The target was a glyoxalase from Leptospira: MIKFNQVMLYVNDQKRIADFWVNHFGYKVEGREEYGETFAIILSDGRPNSTKLVLQNKAAVAAANPDMNLGTPSILLSTDENIDALYKRLKEEKIAVGDMVNFPNGKKVFNFPDFEGNYFAIIED

The starting binder was a nanobody (VHH) of 122 residues: EVQLVESGGGLVQPGGSLTLSCAASGSNFRFYDMAWYRQAPGKKRELVAGITSDGSLNYMDSVKGRFTISRDNAKNSVYLQMNSLRAEDTAVYYCAAGNIALLLRYGEYGYWGQGTLVTVSS

Predicted complex (target, then binder):
């Protein structure tokens, strides 16, 4: 069995992006991994064995790996919360949420950026 | 890039029928989720019917049993058969193509046609 263990994000301000996930989405800081003069911050949604969102320092990775693609992959999250209530709360918290869309499968979805313009989407369960 | 062209709209009496067609240009049509949306004057655009790339179907409650969405991947086309039409079905109908990756990439669902008007009136 092959498990989807981690997704790497390459960010400029690891502390600020970690706070973004903790404060707006209730994520947990699971720890740090040291790499000489730099480190990665490990985030999860708090569930056991969940896939980790790992924040790497973009400048440090770029310096060590000049040809590496450091772009954010397309990441879709899902929620069991009432998505209309979540959407309203995130707007009140000044997250630049996009328009709510009904997808062809009937599910509501919206996208949003983090503080560095990396985009994510949330779809209802 | 995908371009979508709707056709088949028009004036029809209550209880009548229309078939809307949407022709897609470009490659990779079979990988897109396809849908019909509609927008009546002064209202938000709403999902009418959807057909995913794997063939799953979805309909808004008010059209279930009256409308049928289908796709023909060989012809790069999606269709909406509309039966038992009612005055509240009057709207501009839009064909849309996309998937969740396009939403994440572009900040919006995907590609849209220019719309075709359906008027249900005596």
């Amino acid at each position: 069995m092959i498990k989807f263990n981690q997704v790497m994000l390459y960010v400029n301000d690891q502390k600020r992006i970690a706070d973004f996930w903790v404060n707006h989405f209730g994520y947990k800081v699971e720890g740090r991994e040291e790499y000489g003069e730099t480190f990665a911050i490990i985030l999860s949604d708090g569930r056991p064995n969940s896939t980790k969102l790992v924040l790497q320092n973009k400048a440090a990775v770029a310096a060590a790996n000049p040809d590496m693609n450091l772009g954010t992959p397309s990441i879709l999250l899902s929620t069991d919360e009432n998505i209309d209530a979540l959407y309203k709360r995130l707007k009140e918290e000044k997250i630049a949420v996009g328009d709510m869309v009904n997808f062809p499968n009937g599910k509501k979805v919206f996208n949003f950026p983090d503080f560095e313009g990396n985009y994510f989407a949330i779809i209802e369960d | 890039e995908v371009q979508l062209v709707e056709s088949g709209g028009g004036l029809v009496q209550p209880g009548g029928s229309l078939t809307l067609s949407c022709a897609a240009s470009g490659s990779n049509f079979r990988f897109y989720d396809m849908a019909w949306y509609r927008q009546a004057p002064g209202k938000k655009r709403e999902l009418v019917a959807g057909i995913t790339s794997d063939g799953s179907l979805n309909y808004m409650d008010s059209v279930k049993g009256r409308f049928t969405i289908s796709r023909d991947n060989a012809k790069n086309s999606v269709y909406l058969q509309m039966n038992s039409l009612r005055a509240e079905d009057t709207a501009v109908y839009y064909c849309a193509a996309g998937n969740i990756a396009l939403l994440l990439r572009y900040g919006e669902y995907g590609y849209w046609g220019q719309g075709t008007l359906v008027t249900v009136s005596s």

The site comprised target residues T72 to L76, much of the stretch from V101 to N111, and Y119 to A121. Most of these lie in strands, with loops at T72 to S74 and at P104 and N105. Numbering is sequential along each chain and follows no antibody scheme. All structures and effects on binding here are a model's presumably reasonable guesses, and none was measured.

The first mutant was T52N, in the binder's CDR2. The starting design had no reliable placement on the target, so the threonine had no contacts to assign. Compared with the start, T52N produced looser predicted binding and was dropped. Its placement was uncertain too, leaving no structural explanation.

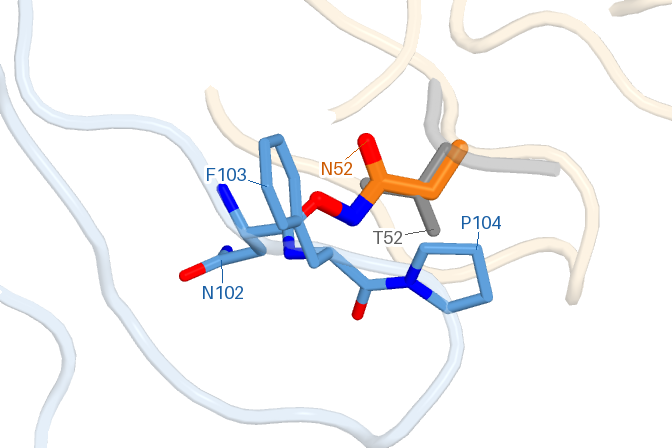
T52N near target N102, F103 and P104, with the old binder laid onto the new pose, the old side chain gray, the new one orange and target residues blue. Only one of the repeated predictions is pictured each time, with dashes for its possible hydrogen bonds; the description keeps to bonds found in a majority of the models.

L103E put a carboxylate in place of a CDR3 leucine whose partners were likewise unknown. There was reason to expect that it made binding weaker. Burying a charge is costly, but the binder still had no settled position, so I could not tell whether that applied.

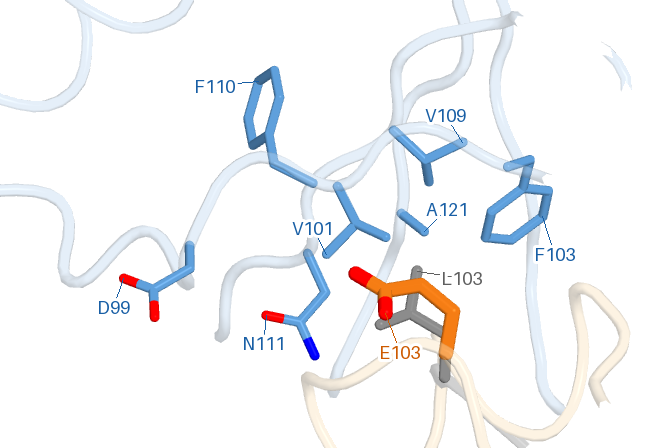
L103E beside target D99, V101, F103, V109, F110, N111 and A121.

G50Y added an aromatic ring at a CDR2 glycine, again with no known contacts. In terms of predicted binding, it was a step backward, and the start remained the running best. The modelled complex was too uncertain to say why.

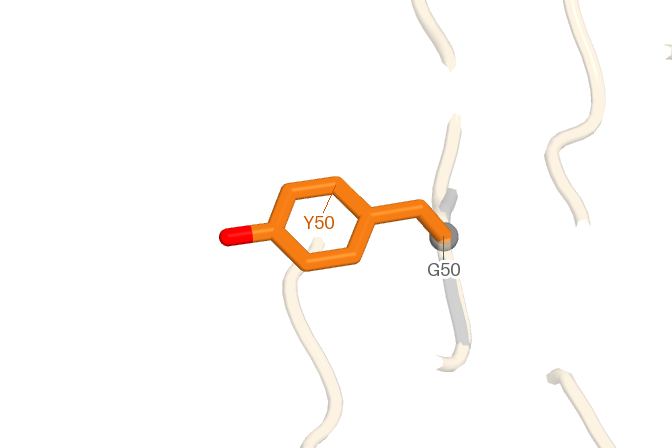
G50Y, with the old binder laid onto the new pose and no target residue close enough to be drawn.

L104I moved the branch point of another CDR3 leucine with no assignable partners. It produced far tighter predicted binding and became the running best. The binder now docked convincingly, with I104 against target S74, L76, F120 and A121 and a backbone hydrogen bond to target N111. Isoleucine branches at the β carbon and favors an extended backbone, so it may have shaped CDR3 to lie against these strands while covering their nonpolar surface.

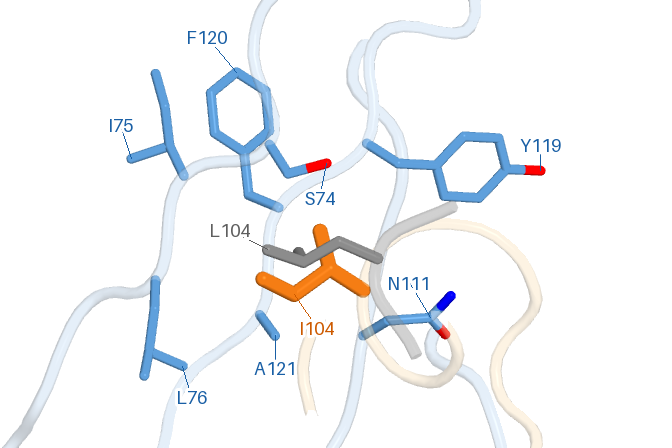
L104I among target S74, I75, L76, N111, Y119, F120 and A121.

On that background, Y109L replaced a CDR3 tyrosine that rested on target F103 and P104. The model gave reason to expect much stronger binding, and the substitution was carried forward. The leucine kept both partners and added target V101. Elsewhere, binder D33 came against target F103 and binder T52 against target N105, while binder L47 left target P104. A smaller aliphatic side chain probably fitted this hydrophobic patch better and let the neighboring loops settle.

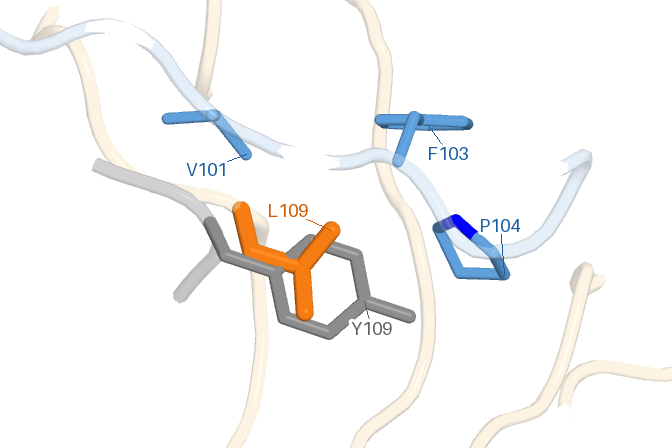
Y109L with target V101, F103 and P104.

The next mutant combined I104L and L109K. Binder I104 had sat on target S74, L76, F120 and A121, bonded through the backbone to N111, and binder L109 had covered target V101, F103 and P104. For predicted binding, the pair was a long step backward from the running best. The binder could no longer be placed reliably. Restoring the earlier leucine and putting a charge on a nonpolar patch were both plausible causes, and their shares could not be separated.

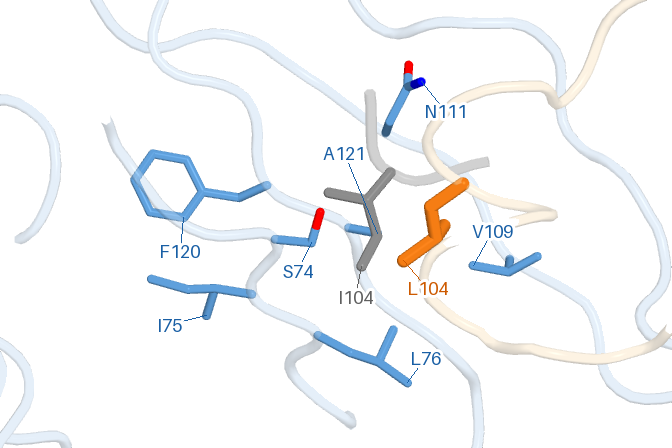
I104L among target S74, I75, L76, V109, N111, F120 and A121.

G98Y changed a CDR3 glycine that only grazed target F103 and P104. Against the running best, it produced far looser computed binding. The tyrosine did lie against target V101, F103 and P104, and binder I104 gained target I75, but binder L109 lost target F103 and P104 and met target D99. The ring seems to have displaced a leucine that already served this patch well.

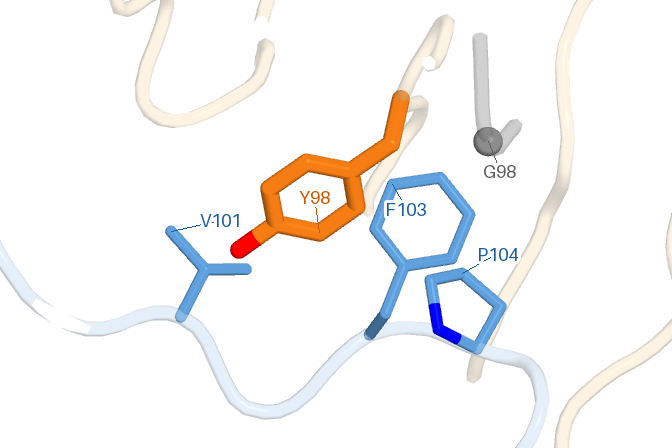
G98Y with target V101, F103 and P104.

L103W enlarged a binder leucine that touched target V101, F103 and V109 and made a backbone hydrogen bond to target N111. The expectation from the model was much weaker binding, so the leucine stayed. Tryptophan kept those contacts and reached target D99 and F110. Binder I104 gained target I75, but binder D33 came off target F103 and P104, and binder N58 exchanged its packing on target N105 for a hydrogen bond to the backbone of P104. I suspect the bulky indole shifted the rest of the interface unfavorably.

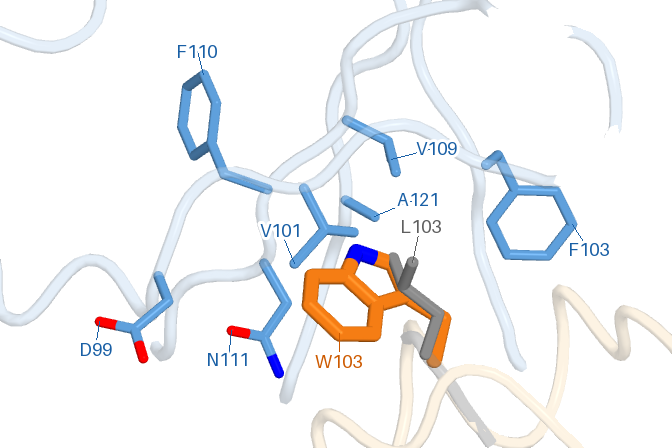
L103W beside target D99, V101, F103, V109, F110, N111 and A121.

A101E and L109I came together in CDR3, where the alanine brushed target S74 and the leucine lay on target V101, F103 and P104. In terms of predicted binding, this mutant was an improvement, and it became the running best. Each new side chain had the same partners as its predecessor. Binder N58, however, traded its packing on target N105 for hydrogen bonds to the backbone of P104 and N105, and binder R105 gained one to the backbone of target T72. Binder D33 eased away from target F103 and P104. A small reseating of the binder may explain the gain, but neither substitution could be credited alone.

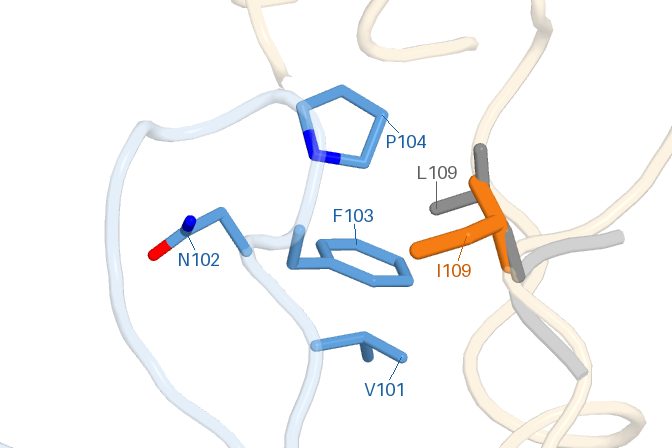
L109I with target V101, N102, F103 and P104.

R105L was then paired with I109Y. The CDR3 arginine had hydrogen-bonded to target S74 and the backbone of T72, while the isoleucine had covered target V101, F103 and P104. Together the substitutions produced far looser predicted binding than the running best. No dependable docking remained. Losing the arginine's bonds and bringing back the larger tyrosine could each have contributed.

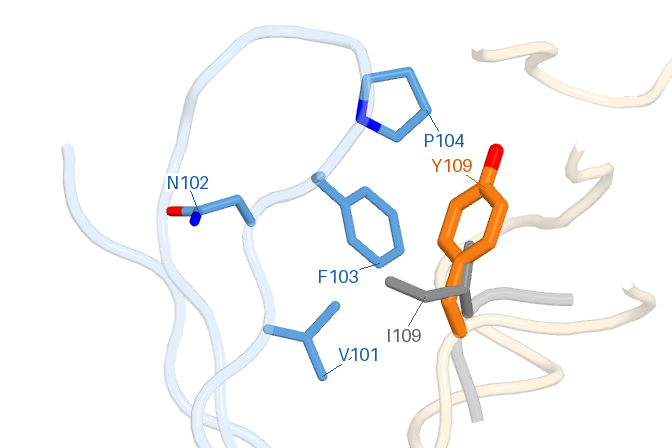
I109Y with target V101, N102, F103 and P104.

R105L was also made alone, replacing the partner of target T72 and S74 while leaving binder I109 in place. There was reason to expect far weaker binding, and the arginine was retained. This binder did dock, but its leucine only skimmed target N111 and Y119. The polar loop apparently needed a side chain able to reach it and donate hydrogen bonds, which leucine cannot do.

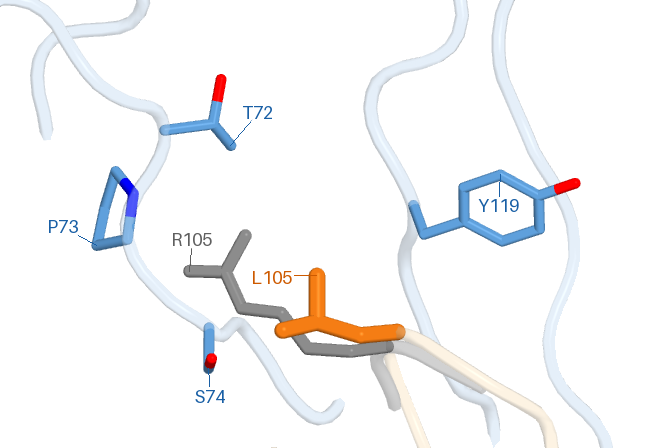
R105L near target T72, P73, S74 and Y119.

D33Y, in CDR1, replaced an aspartate in light contact with target F103, P104 and N105. In modelled binding, it was a step backward from the running best. The tyrosine pressed against those same residues, and binder L103 gained target V101. Meanwhile, binder T52 lost target N105, and binder N58 gave up its hydrogen bonds to that loop and merely leaned on N105. The ring may have crowded CDR2 out of its preferred fit.

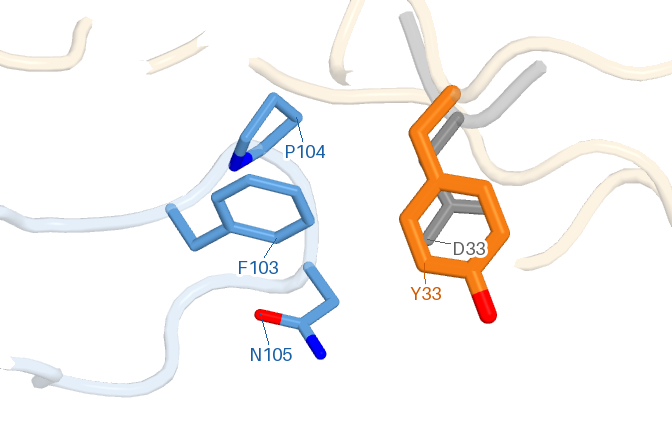
D33Y with target F103, P104 and N105.

N58Q lengthened the CDR2 asparagine that bonded to the backbone of target P104 and N105 and touched G106. It produced roughly equivalent predicted binding and was not adopted. Glutamine kept only the contact with target G106. The asparagine's hydrogen bonds therefore seem to have been worth little on balance, and were unlikely to explain the earlier gain or loss by themselves.

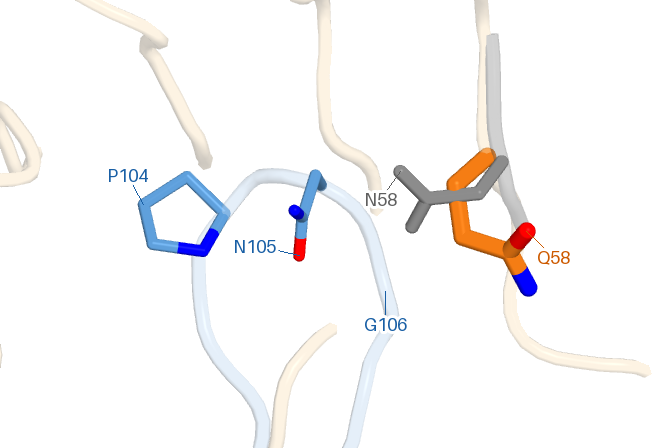
N58Q with target P104, N105 and G106.

L103I altered the binder leucine that now lay on target F103 and V109, with its backbone hydrogen bond to N111. Binding was expected to be neither stronger nor weaker, and the running best stood. Isoleucine preserved these contacts, although binder I109 lost target F103. Branching appeared to matter much less here than at binder position 104.

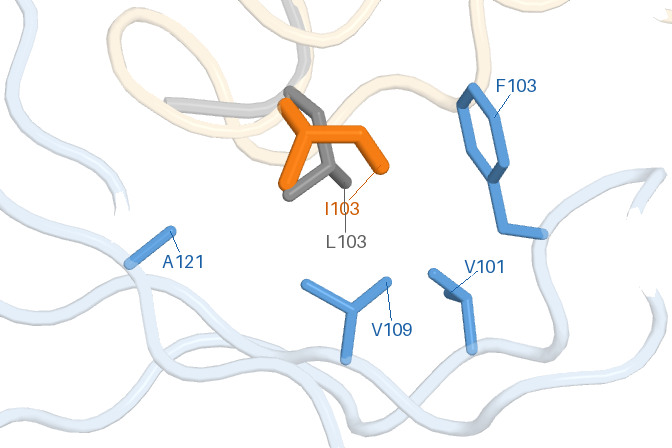
L103I beside target V101, F103, V109 and A121.

L103H put an imidazole in place of the same leucine, the partner of target F103, V109 and N111. In terms of predicted binding, it was neither a gain nor a loss, and leucine was kept. Histidine held the same contacts and added target F110, while binder I104 picked up target Y119. The position seemed to accept moderate polarity in a side chain of moderate size.

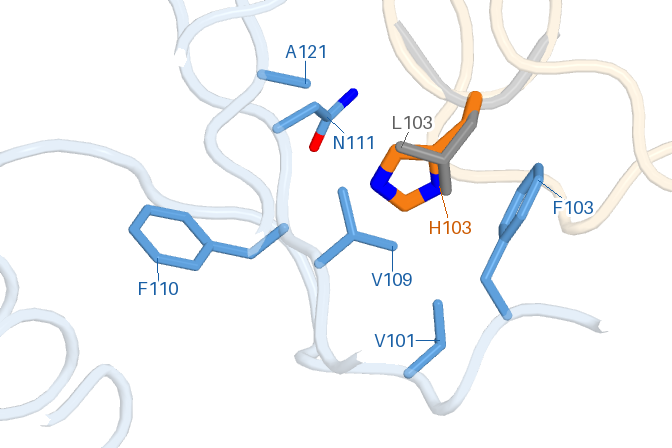
L103H beside target V101, F103, V109, F110, N111 and A121.

The best design overall, predicted to bind far better than the start, carried A101E, L104I and Y109I: EVQLVESGGGLVQPGGSLTLSCAASGSNFRFYDMAWYRQAPGKKRELVAGITSDGSLNYMDSVKGRFTISRDNAKNSVYLQMNSLRAEDTAVYYCAAGNIELLIRYGEIGYWGQGTLVTVSS

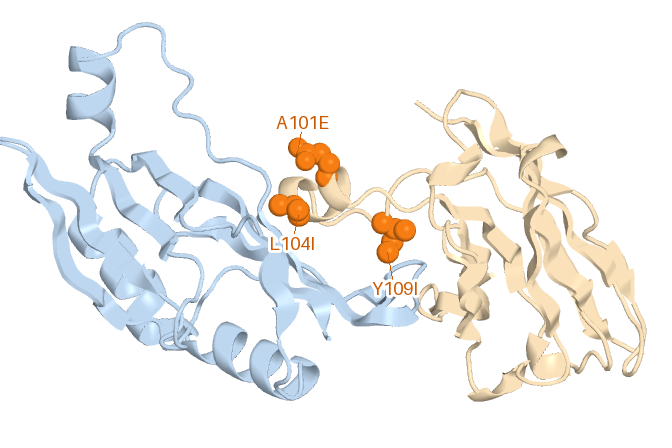
The whole final complex, with the target pale blue, the binder pale orange and the side chains that differ from the start as orange spheres.

In this confidently modelled interface, the predictions favored a binder that worked mainly through CDR3. They preferred isoleucine to leucine at binder position 104, against target S74 to L76, F120 and A121, and arginine at 105, bonding to target T72 and S74. Binder position 109 did best with isoleucine or leucine on target V101, F103 and P104. Binder position 103 accepted leucine, isoleucine or histidine and, like 104, made a backbone hydrogen bond to target N111, while binder I100 bridged target L76 and F103. Around this core, binder A35, Y37, L47, T52 and N58 met target N102 and P104 to G106, with glutamine serving about as well at 58. The value of binder E101 was never isolated.

The predictions argued against large aromatic rings at binder positions 33, 50, 98, 103 and 109, against glutamate at 103, and against trading the arginine at 105 for leucine. They favored compact hydrophobic side chains on the target's strands and a hydrogen-bond donor at the adjoining loop, even where a bigger residue would have touched more of the target.